Recognition of a Myxococcota FMN reductase-like protein by a nanobody

The surface covered by this nanobody was a patch of helix ends and adjoining loops, mixing aliphatic side chains with small polar groups. It belonged to an NADPH-dependent FMN reductase-like domain-containing protein from Myxococcota.

Target sequence: MRVLAIAGSLRATSSNAALLRAASRVAPAGTELTIYDGLGGLPHFTPDLDVEPIPEPVSALRAQIGAVDALAISSPEYAHGMPGSLKNALDWLVSALEPIGKPVLLVSASPGGALHAHAQLLEVLRTMSMQVIDGGAYVFSRAQLDGEGGITAPQVVAALATGFARLAQACAAG

Starting nanobody: QVQLQESGGGLVQPGGSLRLSCAASGTEASREHAGWYRQAPGKERELVASINWPRNHLYAESVEGRFTISRDNVKNTLYLQMNSLKPEDTAMYYCRDQQDFSWGQGTQVTVSS

Backbone model:
Amino acid sequence: MRVLAIAGSLRATSSNAALLRAASRVAPAGTELTIYDGLGGLPHFTPDLDVEPIPEPVSALRAQIGAVDALAISSPEYAHGMPGSLKNALDWLVSALEPIGKPVLLVSASPGGALHAHAQLLEVLRTMSMQVIDGGAYVFSRAQLDGEGGITAPQVVAALATGFARLAQACAAG
Amino acid sequence: QVQLQESGGGLVQPGGSLRLSCAASGTEASREHAGWYRQAPGKERELVASINWPRNHLYAESVEGRFTISRDNVKNTLYLQMNSLKPEDTAMYYCRDQQDFSWGQGTQVTVSS
Repeated sequence: MRVLAIAGSLRATSSNAALLRAASRVAPAGTELTIYDGLGGLPHFTPDLDVEPIPEPVSALRAQIGAVDALAISSPEYAHGMPGSLKNALDWLVSALEPIGKPVLLVSASPGGALHAHAQLLEVLRTMSMQVIDGGAYVFSRAQLDGEGGITAPQVVAALATGFARLAQACAAG
Repeated sequence: QVQLQESGGGLVQPGGSLRLSCAASGTEASREHAGWYRQAPGKERELVASINWPRNHLYAESVEGRFTISRDNVKNTLYLQMNSLKPEDTAMYYCRDQQDFSWGQGTQVTVSS
């Protein structure tokens, strides 16, 4: 399956980006994972701009979603919520056909835990009619990465493996 | 689990109209998040119309202005009104519940002169 992976952080060294890169080691064989790198380039959502012609960064995001079988989202928690940049991307997807019915794995990971951001993301993704695979929320930081980018927290590794297996099953069913 | 049954397909001439119905039954029958898909021979299923909260009625470009999705919550039924039908609309049409992601059996629409 082809998977577009979105880290809910603009930092190149983010723990969530590292988590998604490590996920390729535990995904089912034949999984093609591509990390979305355009989050910081999206304009602020406004209904006034959600008309043709659609802003090019938004059209590119929608096209990338349309070109894959599934999404994987790894989000930190900022101020008991999802990051504003991630929510902005999701706002641009409300009127789009490409995300509807598409399987999405959600894993939320932050040094203080991510229970609030995770709960909000589940609601938003389900309201957008996405097929959500709840991968859970975890206490996670750079301390749980080895020097080679591997994850040293066994429960997080197991959650990713299970999550991607369920994601593949959802793609095969529909 | 929602059980879905499509009906209303058939053979129609170009420019004609059909109304498809999708009756829902089961433990969580809901029409607030639902869609119509189609699959032509040798092609993948494609979404053609969706009802998405908060009241987004979304259509594929190929059917916009010709097809109308609607629902009747009393009858627990989703509809697709198809007008100005073209030969390229020939396909098996499926409804899908977008809360538990179940599919119906499909109903065939054939547009041919």

Initially, binder L47 lay against target L97 and I100, and binder L58 against S95 and L97. Binder H33 and W53 met target T127, while H33 and N52 hydrogen-bonded to target S129. In the binder's CDR3 loop, R96 hydrogen-bonded to the backbone of target G101, Q98 rested on S129, and F101 covered G101 and S129 through Q131. Numbering is sequential along each chain, without an antibody scheme. However plausible, all structures and binding outcomes here were computed, not measured.

1. The replacement N56L changed a CDR2 asparagine that grazed target V94. It was expected to strengthen the complex, and this variant became the parent, the design on which further replacements were made. Leucine also only grazed V94, so the contacts did not explain the gain, although a nonpolar group may have suited a valine neighbour better.

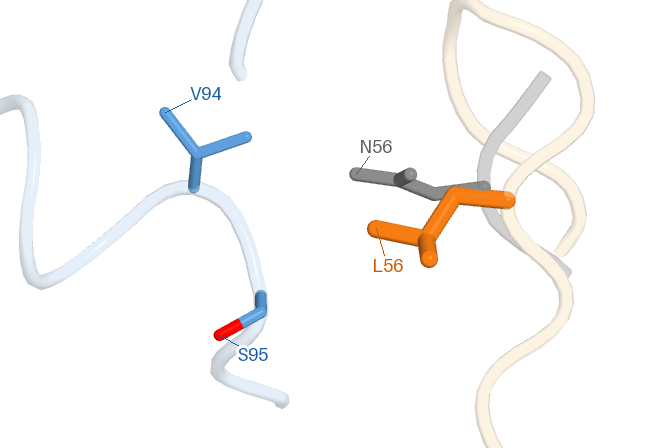
N56L beside target V94 and S95, with the old side chain gray, the new one orange and target residues blue. These views use one predicted model apiece and draw its polar contacts as dashes; the description keeps to bonds found in a majority of the models.

2. L56F put an aromatic ring in place of that leucine at the edge of target V94. The predicted binding outlook was negative, and leucine stayed. Phenylalanine lay more fully against V94, so closer contact alone was no advantage; its rigid bulk may have carried a cost.

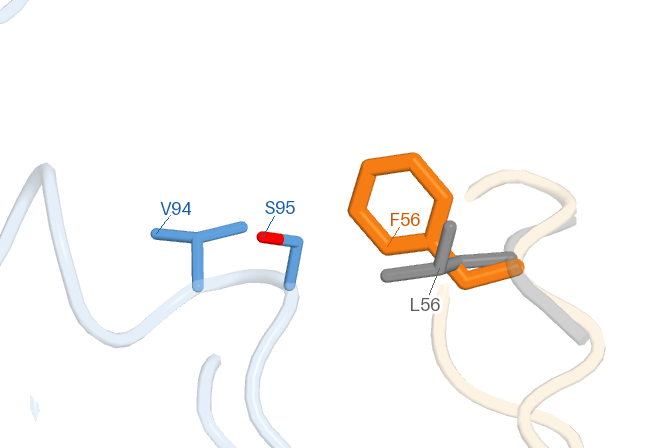
L56F beside target V94 and S95.

3. L58N exchanged the CDR2 leucine lying against target S95 and L97 for an amide. Predicted binding suffered greatly, and the parent was kept. The variant could not be placed reliably on the target, plausibly because a polar group made a poor partner for L97.

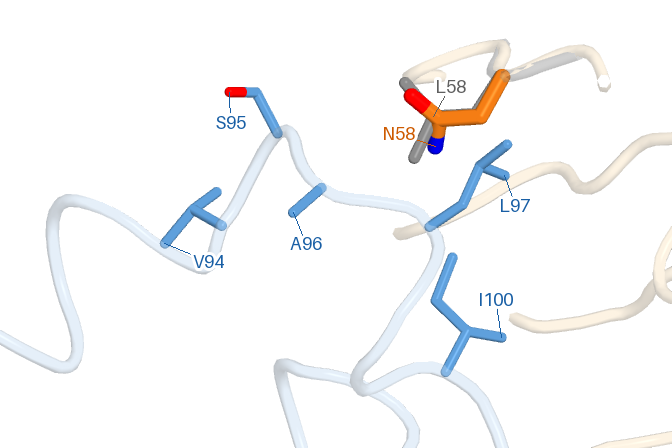
L58N laid onto the parent's pose, with target V94, S95, A96, L97 and I100.

4. L56K and Y59R introduced positive charges at CDR2 positions that had brushed target V94 and L97, respectively. Following these replacements, the modelled complex was far less stable, and neither was retained. No dependable arrangement emerged. Charge may have been unwelcome beside these aliphatic residues, but the two effects could not be separated.

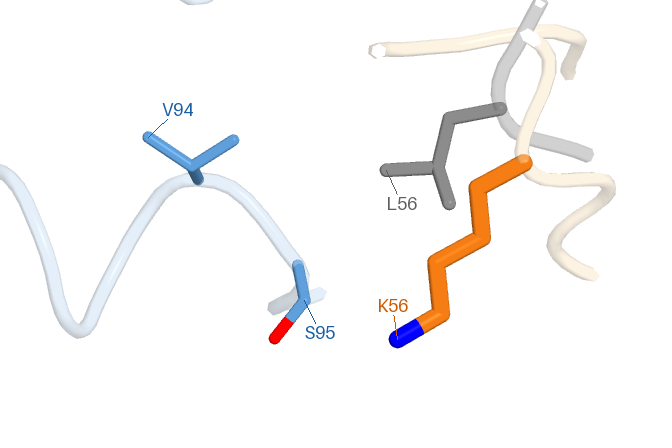
L56K beside target V94 and S95.

5. R96L removed the CDR3 arginine, which in the current parent only skimmed target G101, Q131 and G174. It was expected to weaken the complex severely and was dropped. The binding geometry became uncertain. Leucine could not offer the hydrogen bond to G101 seen in the starting model, a possible cause.

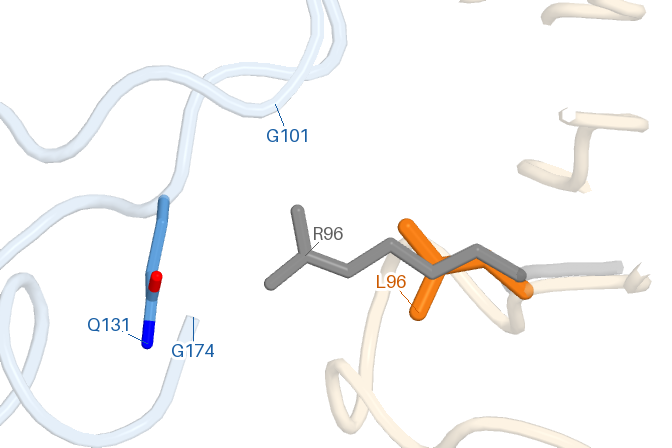
R96L near target G101, Q131 and G174.

6. R96K preserved the positive charge at the same light contact with target G101, Q131 and G174. The computed outlook was strongly negative, so arginine remained. The variant had no well-defined placement. Charge alone appeared insufficient, suggesting a need for arginine's reach or its flat, hydrogen-bonding guanidinium group.

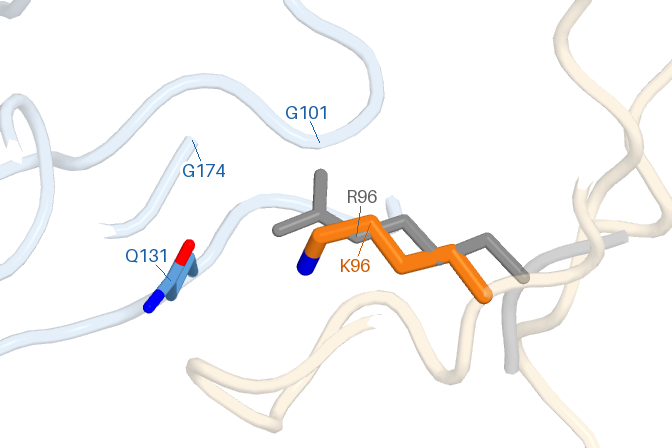
R96K near target G101, Q131 and G174.

7. F101R replaced the CDR3 ring that covered target G101, S129, M130 and Q131. Modelled binding suffered heavily, and phenylalanine was kept. New contacts could not be assigned with confidence. A flexible, charged chain was probably a poor substitute for a flat face resting on glycine and methionine.

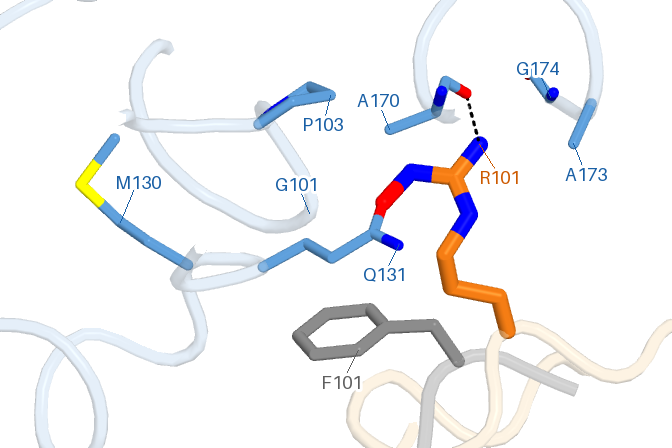
F101R among target residues including G101, M130, Q131 and A173.

8. N52F placed a ring where a CDR2 asparagine had hydrogen-bonded to target S129. Afterwards the predicted complex was much less stable, and the parent stood. No convincing fit was found. Lost hydrogen bonding, crowding or both could have been responsible.

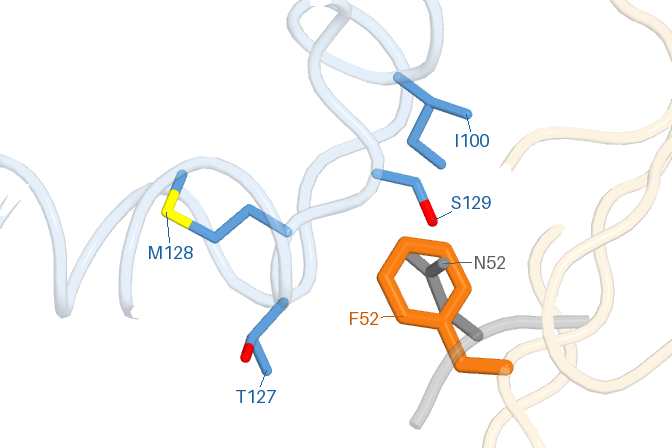
N52F near target I100, T127, M128 and S129.

9. N52M and R96L together altered the binder's hydrogen-bond partner for target S129 and its arginine near G101, Q131 and G174. The pair was expected to weaken the complex greatly and was discarded. The variant's orientation was unresolved. Because R96L had been very damaging alone, the effect of methionine could not be judged.

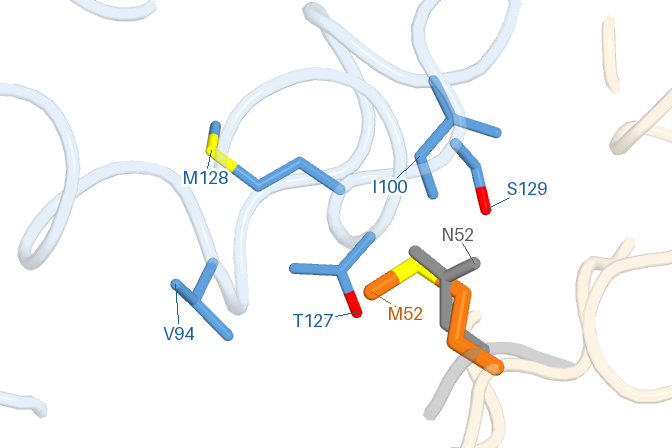
N52M near target V94, I100, T127, M128 and S129.

10. L58F enlarged the CDR2 side chain resting on target S95 and L97 while keeping it nonpolar. The predicted outlook was very unfavourable, and leucine was retained. The model gave no trustworthy contacts. Taken with L58N, this suggested that the site required leucine's shape as well as its hydrophobicity.

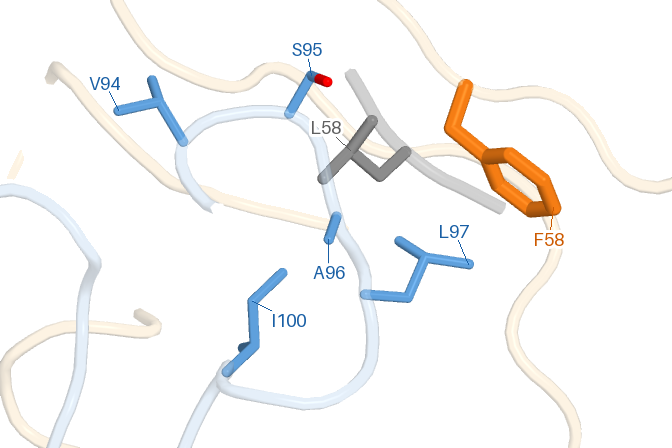
L58F beside target V94, S95, A96, L97 and I100.

11. H33F and L58F changed the CDR1 histidine that met target T127 and hydrogen-bonded to S129, along with the leucine on S95 and L97. Computed binding fell sharply, and neither was carried forward. No secure placement resulted. L58F could have accounted for the loss by itself, leaving the effect of H33F unknown.

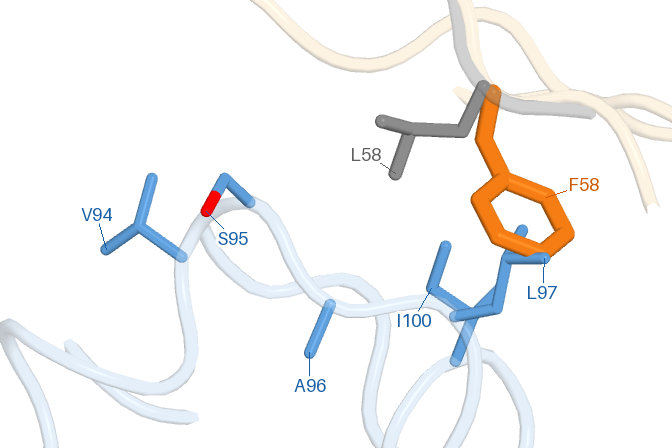
L58F laid onto the parent's pose, near target S95, L97 and I100.

12. Y59F removed the hydroxyl from a CDR2 tyrosine that grazed target L97, and F101L replaced the ring over target G101 and S129 through Q131. Following both, the modelled complex was far less stable, and the parent was unchanged. The interface was poorly defined. Loss of the broad ring contact seemed the likelier cause, though neither replacement was isolated.

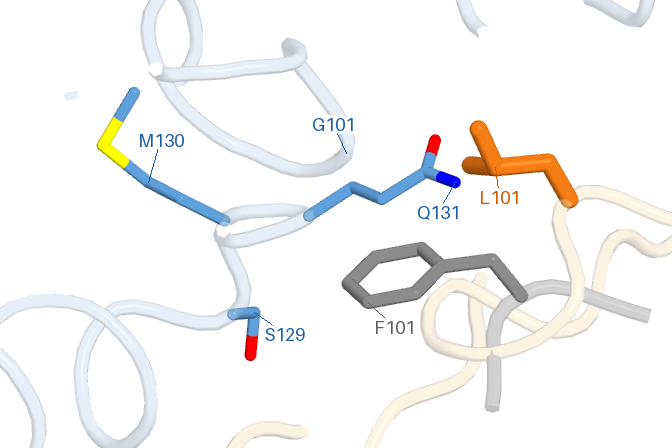
F101L beside target G101, S129, M130 and Q131.

13. R96P put proline at the base of CDR3, where arginine lightly met target G101, Q131 and G174. A much weaker complex was predicted, and arginine stayed. No reliable geometry was obtained. Like leucine and lysine, proline lacked the guanidinium group, and it may also have distorted the backbone.

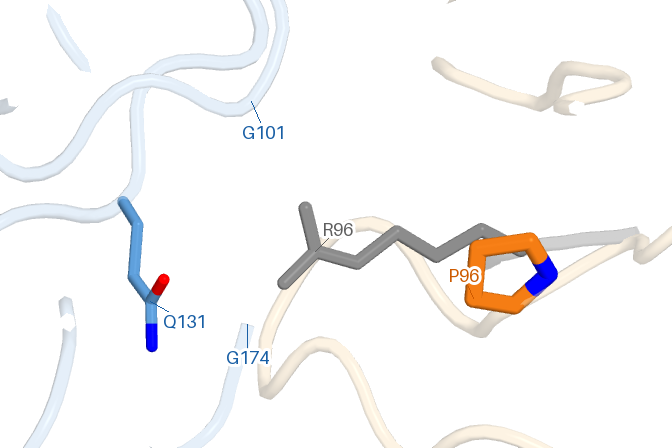
R96P laid onto the parent's pose, with target G101, Q131 and G174.

14. N52S shortened the CDR2 side chain that hydrogen-bonded to target S129 but left it polar. The computed outlook was far poorer, so asparagine was kept. The variant found no clear seat on the target. Since both a small hydroxyl and a large ring had failed, the amide's length and bonding pattern probably mattered.

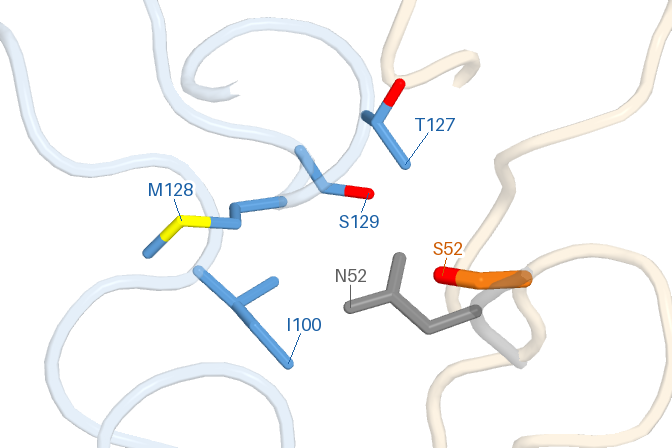
N52S near target I100, T127, M128 and S129.

15. H33I replaced the CDR1 histidine that touched target T127 and hydrogen-bonded to S129, while Q98F replaced a CDR3 glutamine that in this parent only brushed I100 and S129. Predicted binding improved, and the variant became the parent. Binder I33 made no persistent target contact, whereas F98 lay against target I100, G101 and S129. The added nonpolar contact may have outweighed the lost histidine interactions, but neither replacement could be credited alone.

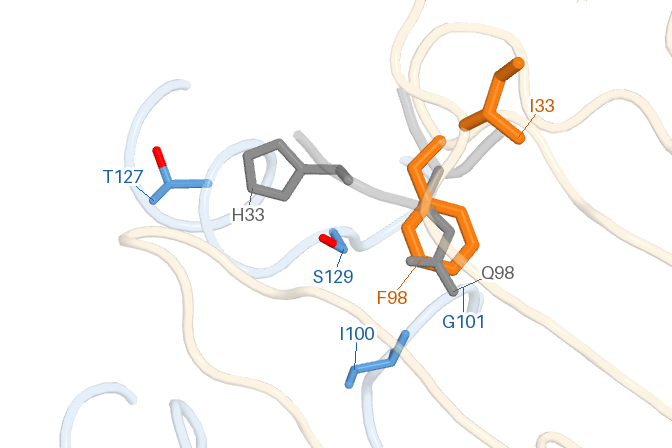
Q98F and H33I with target I100, G101, T127 and S129.

16. L58K and F101K substituted lysines for the binder's leucine on target S95 and L97 and its ring on G101 and S129 through Q131. With both in place, the computed complex was much less stable, and the pair was rejected. Its contacts were indeterminate. Burying charge at either site could have been costly.

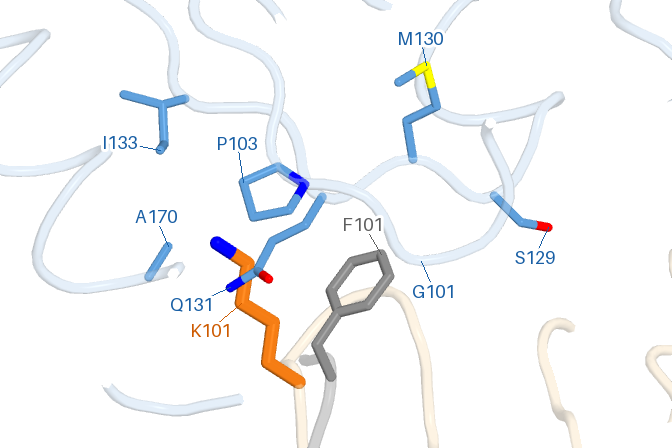
F101K laid onto the parent's pose, near target G101, S129, M130 and Q131.

17. F101K alone altered the CDR3 contact with target G101, S129, M130 and Q131. It was expected to weaken the complex markedly, and phenylalanine remained. No credible binding mode appeared. As with arginine, a charged chain seemed unable to stand in for the ring, and this loss required no change at binder L58.

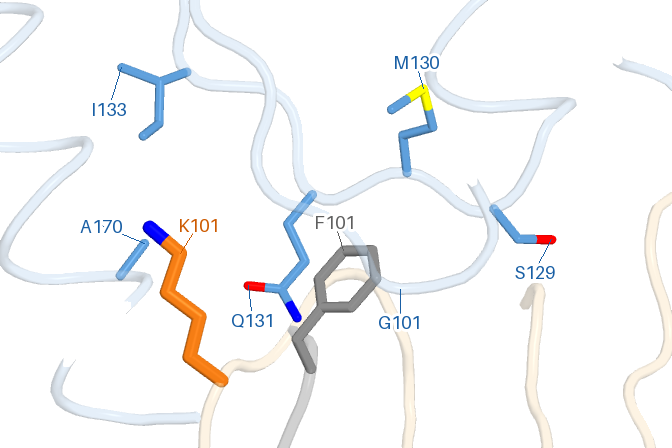
F101K near target G101, S129, M130, Q131, I133 and A170.

18. P54L replaced a CDR2 proline that had no lasting contact with the target. The predicted outlook was positive, and the replacement was retained. Leucine settled against target V94, while binder N52 lost its hydrogen bond to target S129. The new aliphatic contact, perhaps helped by a freer loop backbone, probably compensated.

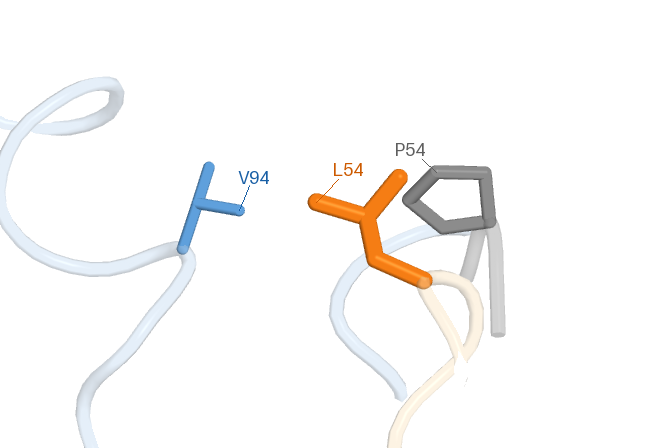
P54L beside target V94.

The best design overall carried H33I, P54L, N56L and Q98F. It was predicted to bind far better than the starting nanobody, with moderate confidence in the modelled interface.

Final nanobody: QVQLQESGGGLVQPGGSLRLSCAASGTEASREIAGWYRQAPGKERELVASINWLRLHLYAESVEGRFTISRDNVKNTLYLQMNSLKPEDTAMYYCRDFQDFSWGQGTQVTVSS

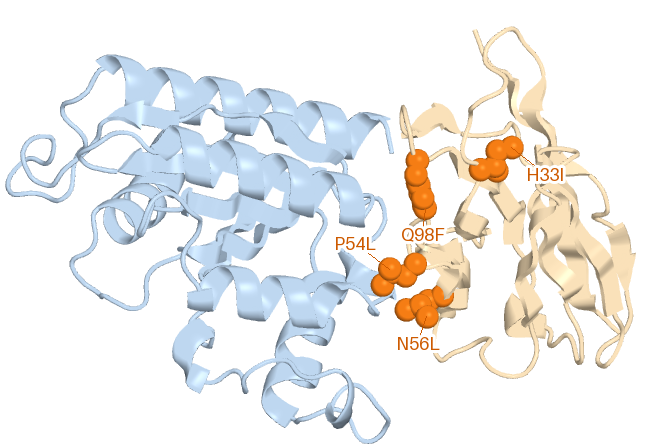
The whole final complex, with the target pale blue, the binder pale orange and side chains that differ from the start as orange spheres.

The predictions favoured aliphatic cover for the target's V94 to I100 stretch. In the final model, binder L54 met V94, L56 met S95, L58 met S95 and L97, and L47 met L97 and I100. Around target G101 and S129 they favoured aromatic faces, supplied by binder F101 and by F98, the latter assessed only alongside I33. Binder W53 on target T127 and a salt bridge from binder E44 to target R2 were also present, but were never varied.

The preferred polar residues were asparagine at binder position 52 and arginine at 96, which ended up hydrogen-bonded to the backbones of target V94 and G101, respectively. The predictions argued against even conservative replacements of these two, against an amide or a ring at binder position 58, against exchanging leucine for a ring at 56, and against positive charge at 101.